User: The target is a bacterial sequence annotated as a phage gp6-like head-tail connector protein: MQLFLKTPPIQEPLTLEEVKTYLRVSSDQEEEYLSSLITSARAYVENVTGRALLKQQWLMQIKPPYPRASPLIKCERENLEIDLPYPPLLEVESVKTGMQEIPFMIEENKALLPSSFWNKEITMTYWAGYGQTPDSLPPDLKLAVLMATRFFYDHQKVDLPLLRPFKVFRIS
The starting design is a 76-residue minibinder: PSVEELKKAHRKAAVKLLMAIANGEGFTIELDPSVPLFDRVDDFLKENEGNPDVEALKAAFEEAMEARAAYEEALQ

The two are predicted to dock like this:
Amino acid sequence: MQLFLKTPPIQEPLTLEEVKTYLRVSSDQEEEYLSSLITSARAYVENVTGRALLKQQWLMQIKPPYPRASPLIKCERENLEIDLPYPPLLEVESVKTGMQEIPFMIEENKALLPSSFWNKEITMTYWAGYGQTPDSLPPDLKLAVLMATRFFYDHQKVDLPLLRPFKVFRIS
Amino acid sequence: PSVEELKKAHRKAAVKLLMAIANGEGFTIELDPSVPLFDRVDDFLKENEGNPDVEALKAAFEEAMEARAAYEEALQ
Repeated sequence: MQLFLKTPPIQEPLTLEEVKTYLRVSSDQEEEYLSSLITSARAYVENVTGRALLKQQWLMQIKPPYPRASPLIKCERENLEIDLPYPPLLEVESVKTGMQEIPFMIEENKALLPSSFWNKEITMTYWAGYGQTPDSLPPDLKLAVLMATRFFYDHQKVDLPLLRPFKVFRIS
Repeated sequence: PSVEELKKAHRKAAVKLLMAIANGEGFTIELDPSVPLFDRVDDFLKENEGNPDVEALKAAFEEAMEARAAYEEALQ
């Protein structure tokens, strides 16, 4: 099974101003670095939780032969059940084998297909996430991204007291 | 290279390491605020020696360690 991010979110869960306020950073000299940390923290939270935070589109490809034991793909009598990674699921846009559309039903974060499509090549596109903008994100997930950003920022700083005797000062 | 250039290189390599952690397939690293990031990653790689899933992480970590060492040496 292969999974590709087809359409990324239009923005990150945090703004530079929110992060600068939280970290008490007043300088504009670190904005590129902080932007990179926000991206890293968001990706980290998505990895650890297994959830899509802001609205994004995935393309999923399933190729035969199907694995005998899969946590994501099961065949139960009448249904081929496919668990869609990165919940919450917003919408399944299409399910196809080659050019043929496959009928499907949705049950929570699962796509239910006719079992006759077992062991066929399936391509799916779907939208996942809590919503389009940061206001849609559950507050505790937004806080988790903020805390991860702070953690990355603090743990990459050089300890100034220990390095003070060796610091090269620049006057600018 | 100047101290400022080495600082930028160190930060760039650190971000690459964070992205390797974040995009890791087949593993998750639990981070602890009481443990320095590089120490936690080093311990994790030792716990996962021989696991092919961590090869990209290991490469990014080695690059980040080299860039940090170069920057720290320039501060002396």
How does it sit?

Advisor: Its first helix lies along a target helix. Binder R11 forms a salt bridge with target E30, while V15, L18, M19, I21 and A22 cover the target's surface from Y33 to Y44. The following loop makes backbone hydrogen bonds to target Y44 and N47 and sets L31 against target Y44, F151 and F152. Binder A14 meets target Q156, and Y71, in the third helix, meets target V158. All structures and binding effects here are computed by a model, not measured.

User: Taking the best design so far as the template, what does F27R/L75F do?

Advisor: Binder loop residue F27 grazes target N47, and L75, in the third helix, brushes target V158, L163 and K167. The mutant scores far below the template and has no reliable placement. Such light contacts do not explain the drop.

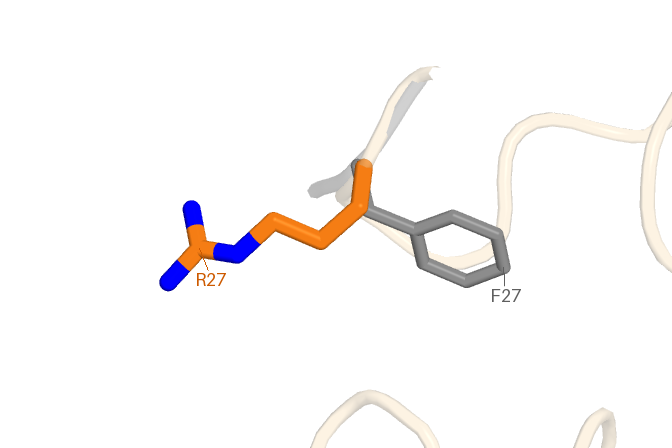
F27R overlaid on the template's pose, with the old side chain gray and the new one orange; target residues, blue in these close-ups, are too distant to appear. Each close-up shows one of several predicted models, with close polar atoms joined by dashes; the text counts only contacts that most of the models share.

User: What about P36N/F38Y?

Advisor: Binder P36, just before the second helix, skims target H155, and F38, within that helix, has no lasting target contact. This pair outperforms the template in silico and is carried forward. N36 stays off the target, while Y38 rests against H155. That ring contact may help, though the two replacements cannot be judged separately.

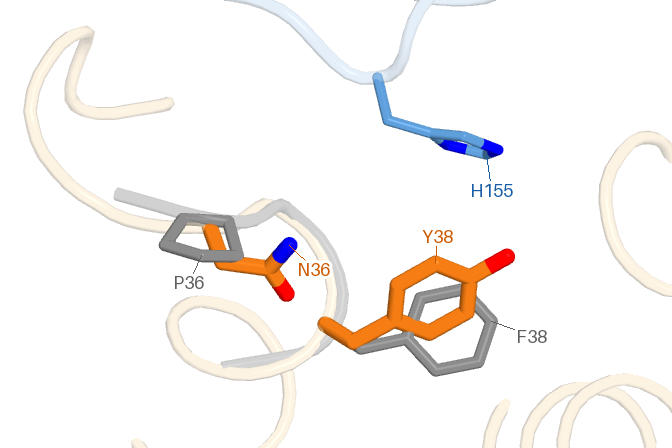
P36N/F38Y beside target H155.

User: And M19G/L31M?

Advisor: Binder M19 lies on target T39 and S40. L31 touches target Y44 and F151, with a backbone hydrogen bond to Y44. The mutant is inferior by the score. G19 hardly reaches S40, binder L18 loses S40, and M31 keeps both rings but not the hydrogen bond. Glycine removes packing surface and tends to loosen helices, but either replacement could be responsible.

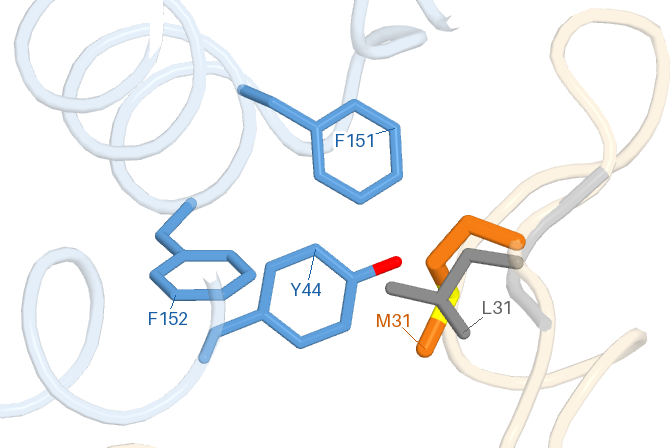
L31M with target Y44, F151 and F152.

User: How does L18M/E30D/L37Q fare?

Advisor: Binder L18 sits against target S40 and F152, the binder's E30 pairs with target K167, and its L37, in the second helix, touches target F151. The mutant underperforms badly in silico, with no dependable pose. Aspartate shortens the acid's reach and glutamine puts a polar group by an aromatic ring, so several causes are plausible.

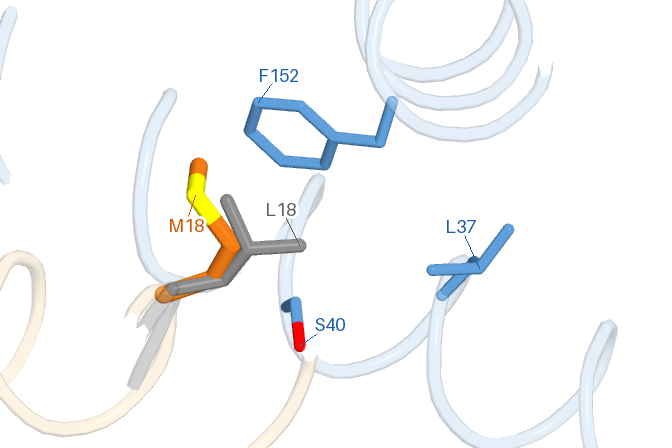
L18M overlaid on the template's pose, near target L37, S40 and F152.

User: What happens with A22I alone?

Advisor: Binder A22 nestles against target A43 and Y44, and its backbone hydrogen-bonds to target N47. The replacement is expected to hurt greatly. I22 touches S40, A43 and Y44, but the hydrogen bond disappears, as do the contacts of binder L18 with S40 and I21 with Y44. The branched side chain probably props the helices apart.

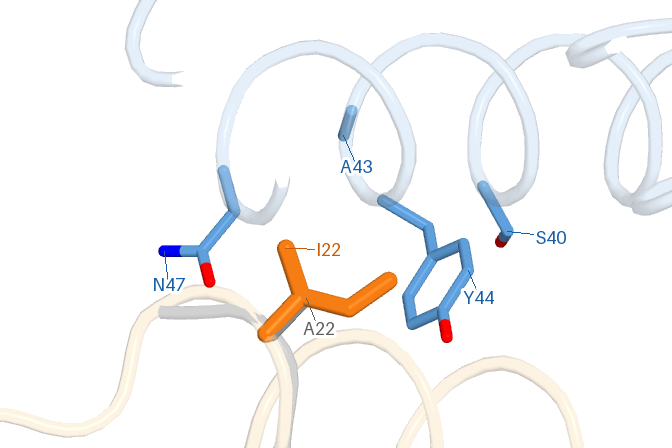
A22I among target S40, A43, Y44 and N47.

User: And E30R/P33L?

Advisor: In the binder's loop, E30 makes its salt bridge with target K167, and P33 leans on target K157. The mutant scores well below the template, and its position is uncertain. Arginine could repel K167, and losing proline could slacken the loop.

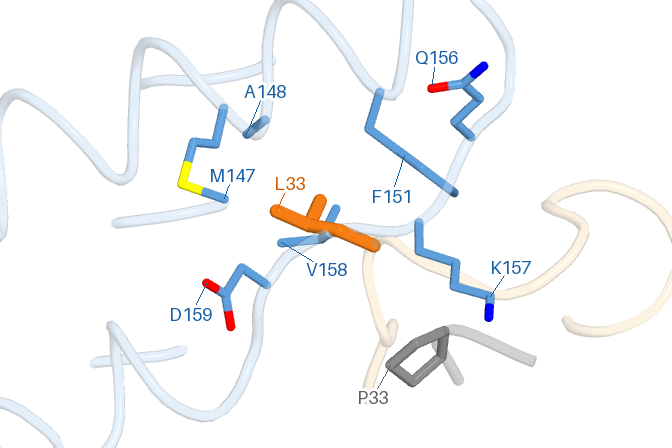
P33L overlaid on the template's pose, near target F151, K157 and V158.

User: What does V15H/S34Q do?

Advisor: Binder V15 contacts target Y33 and S36, while loop residue S34 has no stable partner on the target. By the score, the mutant is far inferior, without a credible bound arrangement. A polar ring may fit poorly at position 15, though Q34 could also disturb the loop.

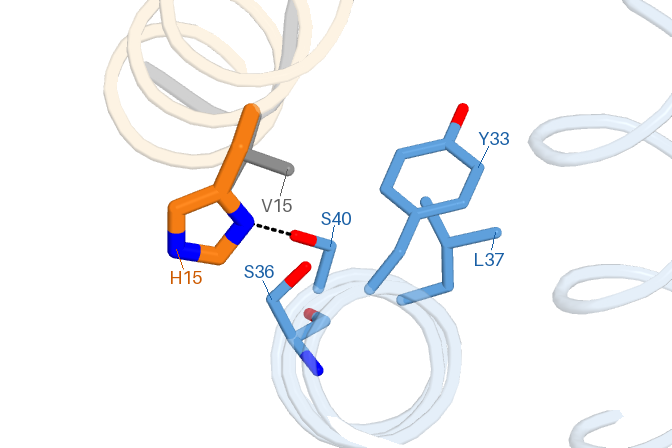
V15H with target Y33, S36, L37 and S40.

User: How about L37V?

Advisor: Binder L37 lies against target F151. The mutant underperforms in silico. Valine still touches F151, so the contacts alone do not explain this. Its shorter reach or weaker preference for helices may matter.

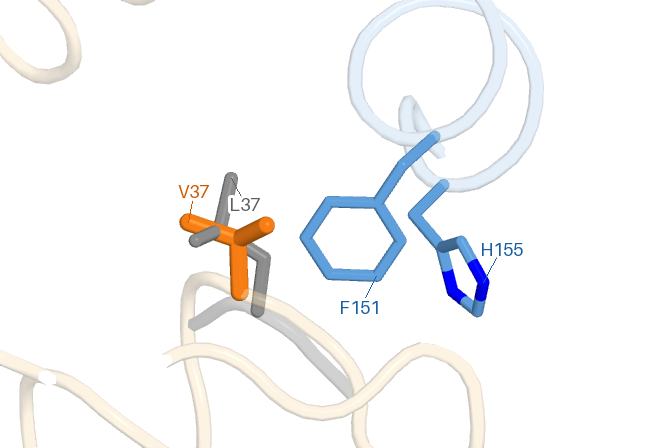
L37V beside target F151 and H155.

User: And R11S/I29V/L31M?

Advisor: Binder R11 pairs with target E30 and lies on target Y33. I29 grazes target Y44, and L31 contacts Y44 and F151. Together the replacements are expected to hurt severely, and no trustworthy pose emerges. Serine cannot make the salt bridge, but the loop changes may contribute too.

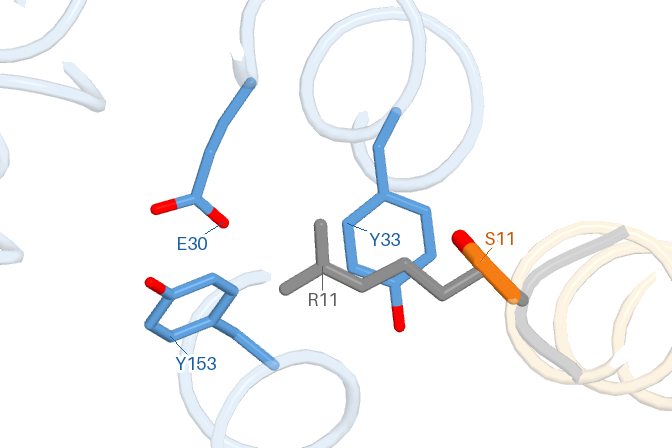
R11S overlaid on the template's pose, near target E30, Y33 and Y153.

User: What comes of Y38R?

Advisor: Binder Y38 rests on target H155. The mutant scores about level with the template, which keeps its tyrosine. R38 hydrogen-bonds to the H155 backbone, binder H10 and R68 reach target V158, and R68 hydrogen-bonds to the backbone of target K157. The new contacts seem to offset the lost ring without adding a net benefit.

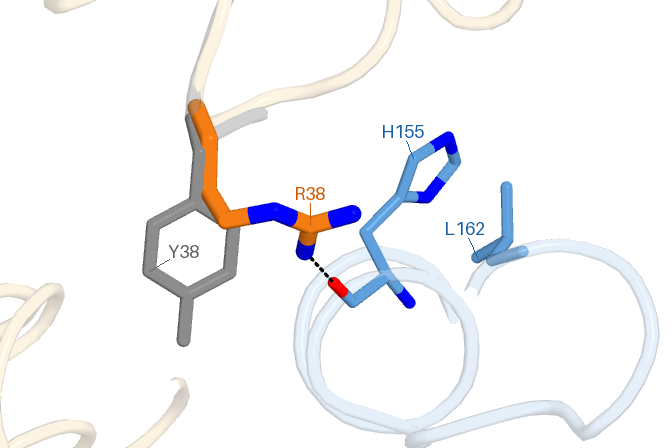
Y38R with target H155 and L162.

User: What about I21V/A22V/L31M?

Advisor: All three binder residues touch target Y44, with A22 also meeting target A43 and N47, and L31 meeting target F151. The mutant falls far below the template in score and cannot be placed with confidence. Crowding at position 22 would echo A22I, although valine is not tested alone.

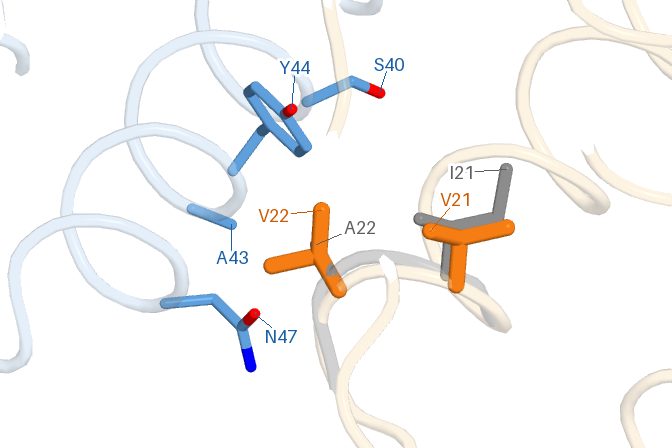
I21V/A22V overlaid on the template's pose, near target S40, A43, Y44 and N47.

User: And L31D/P33E?

Advisor: Binder L31 contacts target Y44 and F151, and P33 touches target K157. This mutant underperforms by a wide margin in silico, leaving its pose unresolved. Aspartate would put a charge against aromatic rings, which is usually costly, and the loop also loses proline's rigidity.

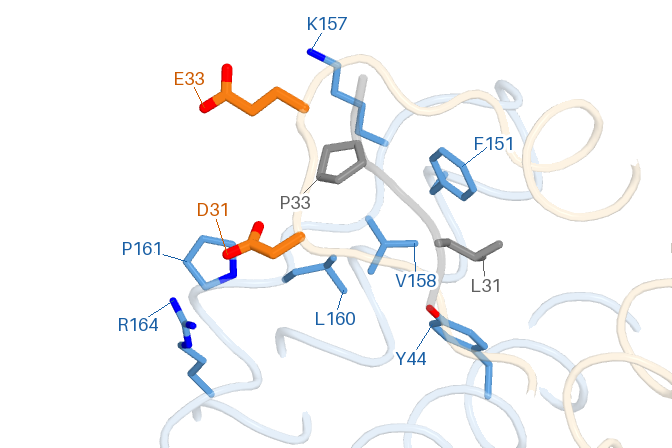
L31D/P33E overlaid on the template's pose, near target Y44, F151 and K157.

User: How does R11K/E30M do?

Advisor: Both binder residues make salt bridges, R11 with target E30 and the binder's own E30 with target K167. The mutant is greatly inferior by the score, with no convincing pose. Methionine removes one charge pair, and lysine lacks arginine's flat end group, which may suit nearby target Y33.

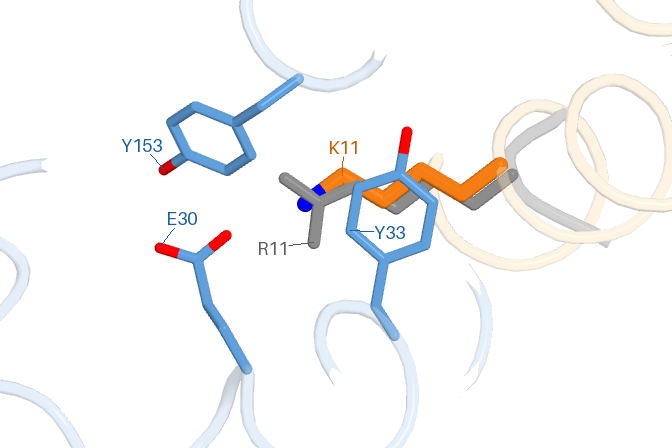
R11K overlaid on the template's pose, near target E30, Y33 and Y153.

User: What about A14Y/V15L/Y71L?

Advisor: In this template, binder A14 and Y71 have no persistent target contact, and V15 touches target Y33 and S36. The mutant scores above the template and takes its place. Y14 lies against target F152, H155 and Q156 and hydrogen-bonds to the F152 backbone. L15 keeps valine's partners, L71 reaches target V158, and binder L37 gains target F152. Tyrosine plausibly fills space that alanine leaves empty, but the credit belongs to the set.

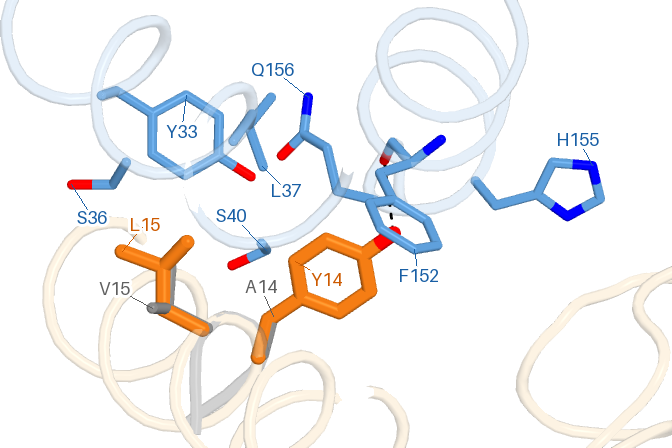
A14Y/V15L with target Y33, S36, F152, H155 and Q156.

User: And R11K/L15F/L75Q?

Advisor: Binder R11 engages target E30 and Y33, L15 sits on target Y33 and S36, and L75 touches target V158. The combination is expected to hurt substantially and yields no reliable placement. Phenylalanine may be too bulky, and glutamine gives up a nonpolar contact. R11K recurs here, again with other changes, so its share is unknown.

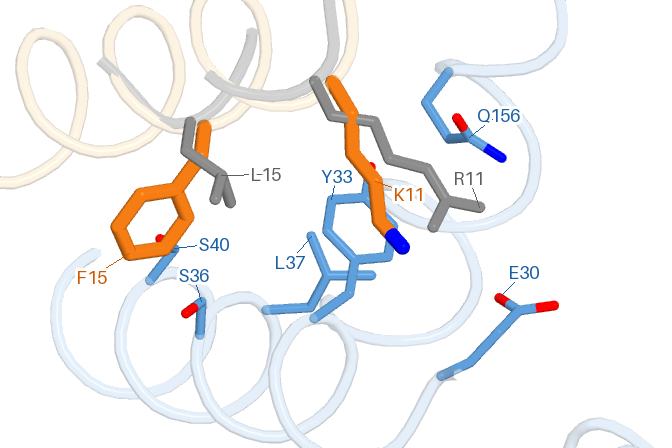
R11K/L15F overlaid on the template's pose, near target E30, Y33, S36 and Q156.

User: What does S34G do?

Advisor: Binder S34 makes no regular contact with the target. The mutant is superior by the score and becomes the template. G34 makes none either, so contacts offer no explanation. Glycine may let the loop turn more comfortably.

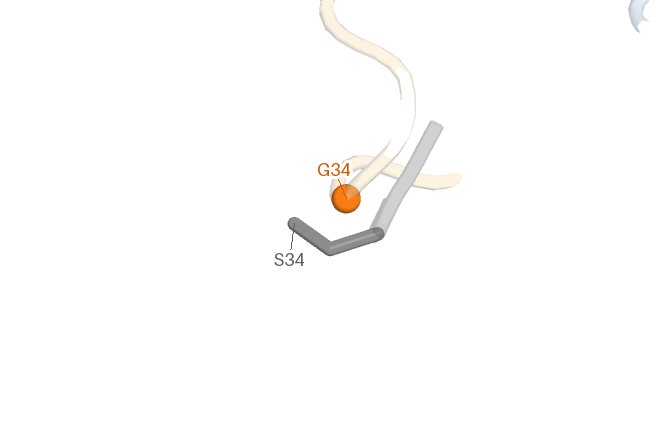
S34G, with no target residue near enough to be drawn.

User: And L37A/L71F/L75Y?

Advisor: Binder L37 now touches target F151, F152 and H155, with a backbone hydrogen bond to H155. L71 meets target V158, and L75 meets target L160. The mutant scores far below the template. A37 only skims F151 and H155, and neither new ring holds a target contact. Shortening residue 37 probably costs packing, consistent with L37V, while the rings may fit poorly.

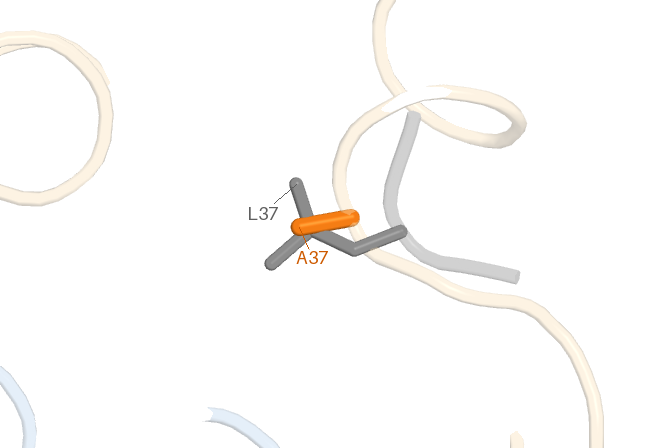
L37A, with no target residue near enough to be drawn.

User: Which design is best overall?

Advisor: The one carrying A14Y/V15L/S34G/P36N/F38Y/Y71L far outperforms the start in silico and has a confidently predicted interface: PSVEELKKAHRKAYLKLLMAIANGEGFTIELDPGVNLYDRVDDFLKENEGNPDVEALKAAFEEAMEARAALEEALQ

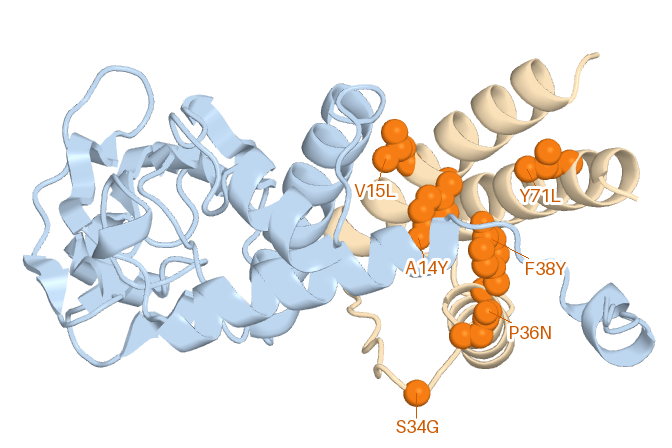
The final complex, with the target pale blue, the binder pale orange and side chains that differ from the start as orange spheres.

User: What does this target want from a binder?

Advisor: The predictions favor nonpolar packing along the target's helix and against its aromatic residues. Binder L15, L18, M19 and I21 cover target Y33, S36, S40 and Y44, while L31 and L37 meet target F151 and F152. Position 22 favors a small side chain, probably so that the backbone can approach target N47. The best design also has R11 paired with target E30, Y14 against target F152, H155 and Q156, and leucines at 71 and 75 on target V158 and L160. Glycine is favored at loop position 34, and position 38 accepts tyrosine or arginine.

The clearest things to avoid are bulk at binder position 22 and shortening L37. Evidence from combined replacements also argues, less firmly, against rings at 15 or 75, polar residues at 31 or 37, glycine at 19, and giving up the binder's R11, E30 or P33.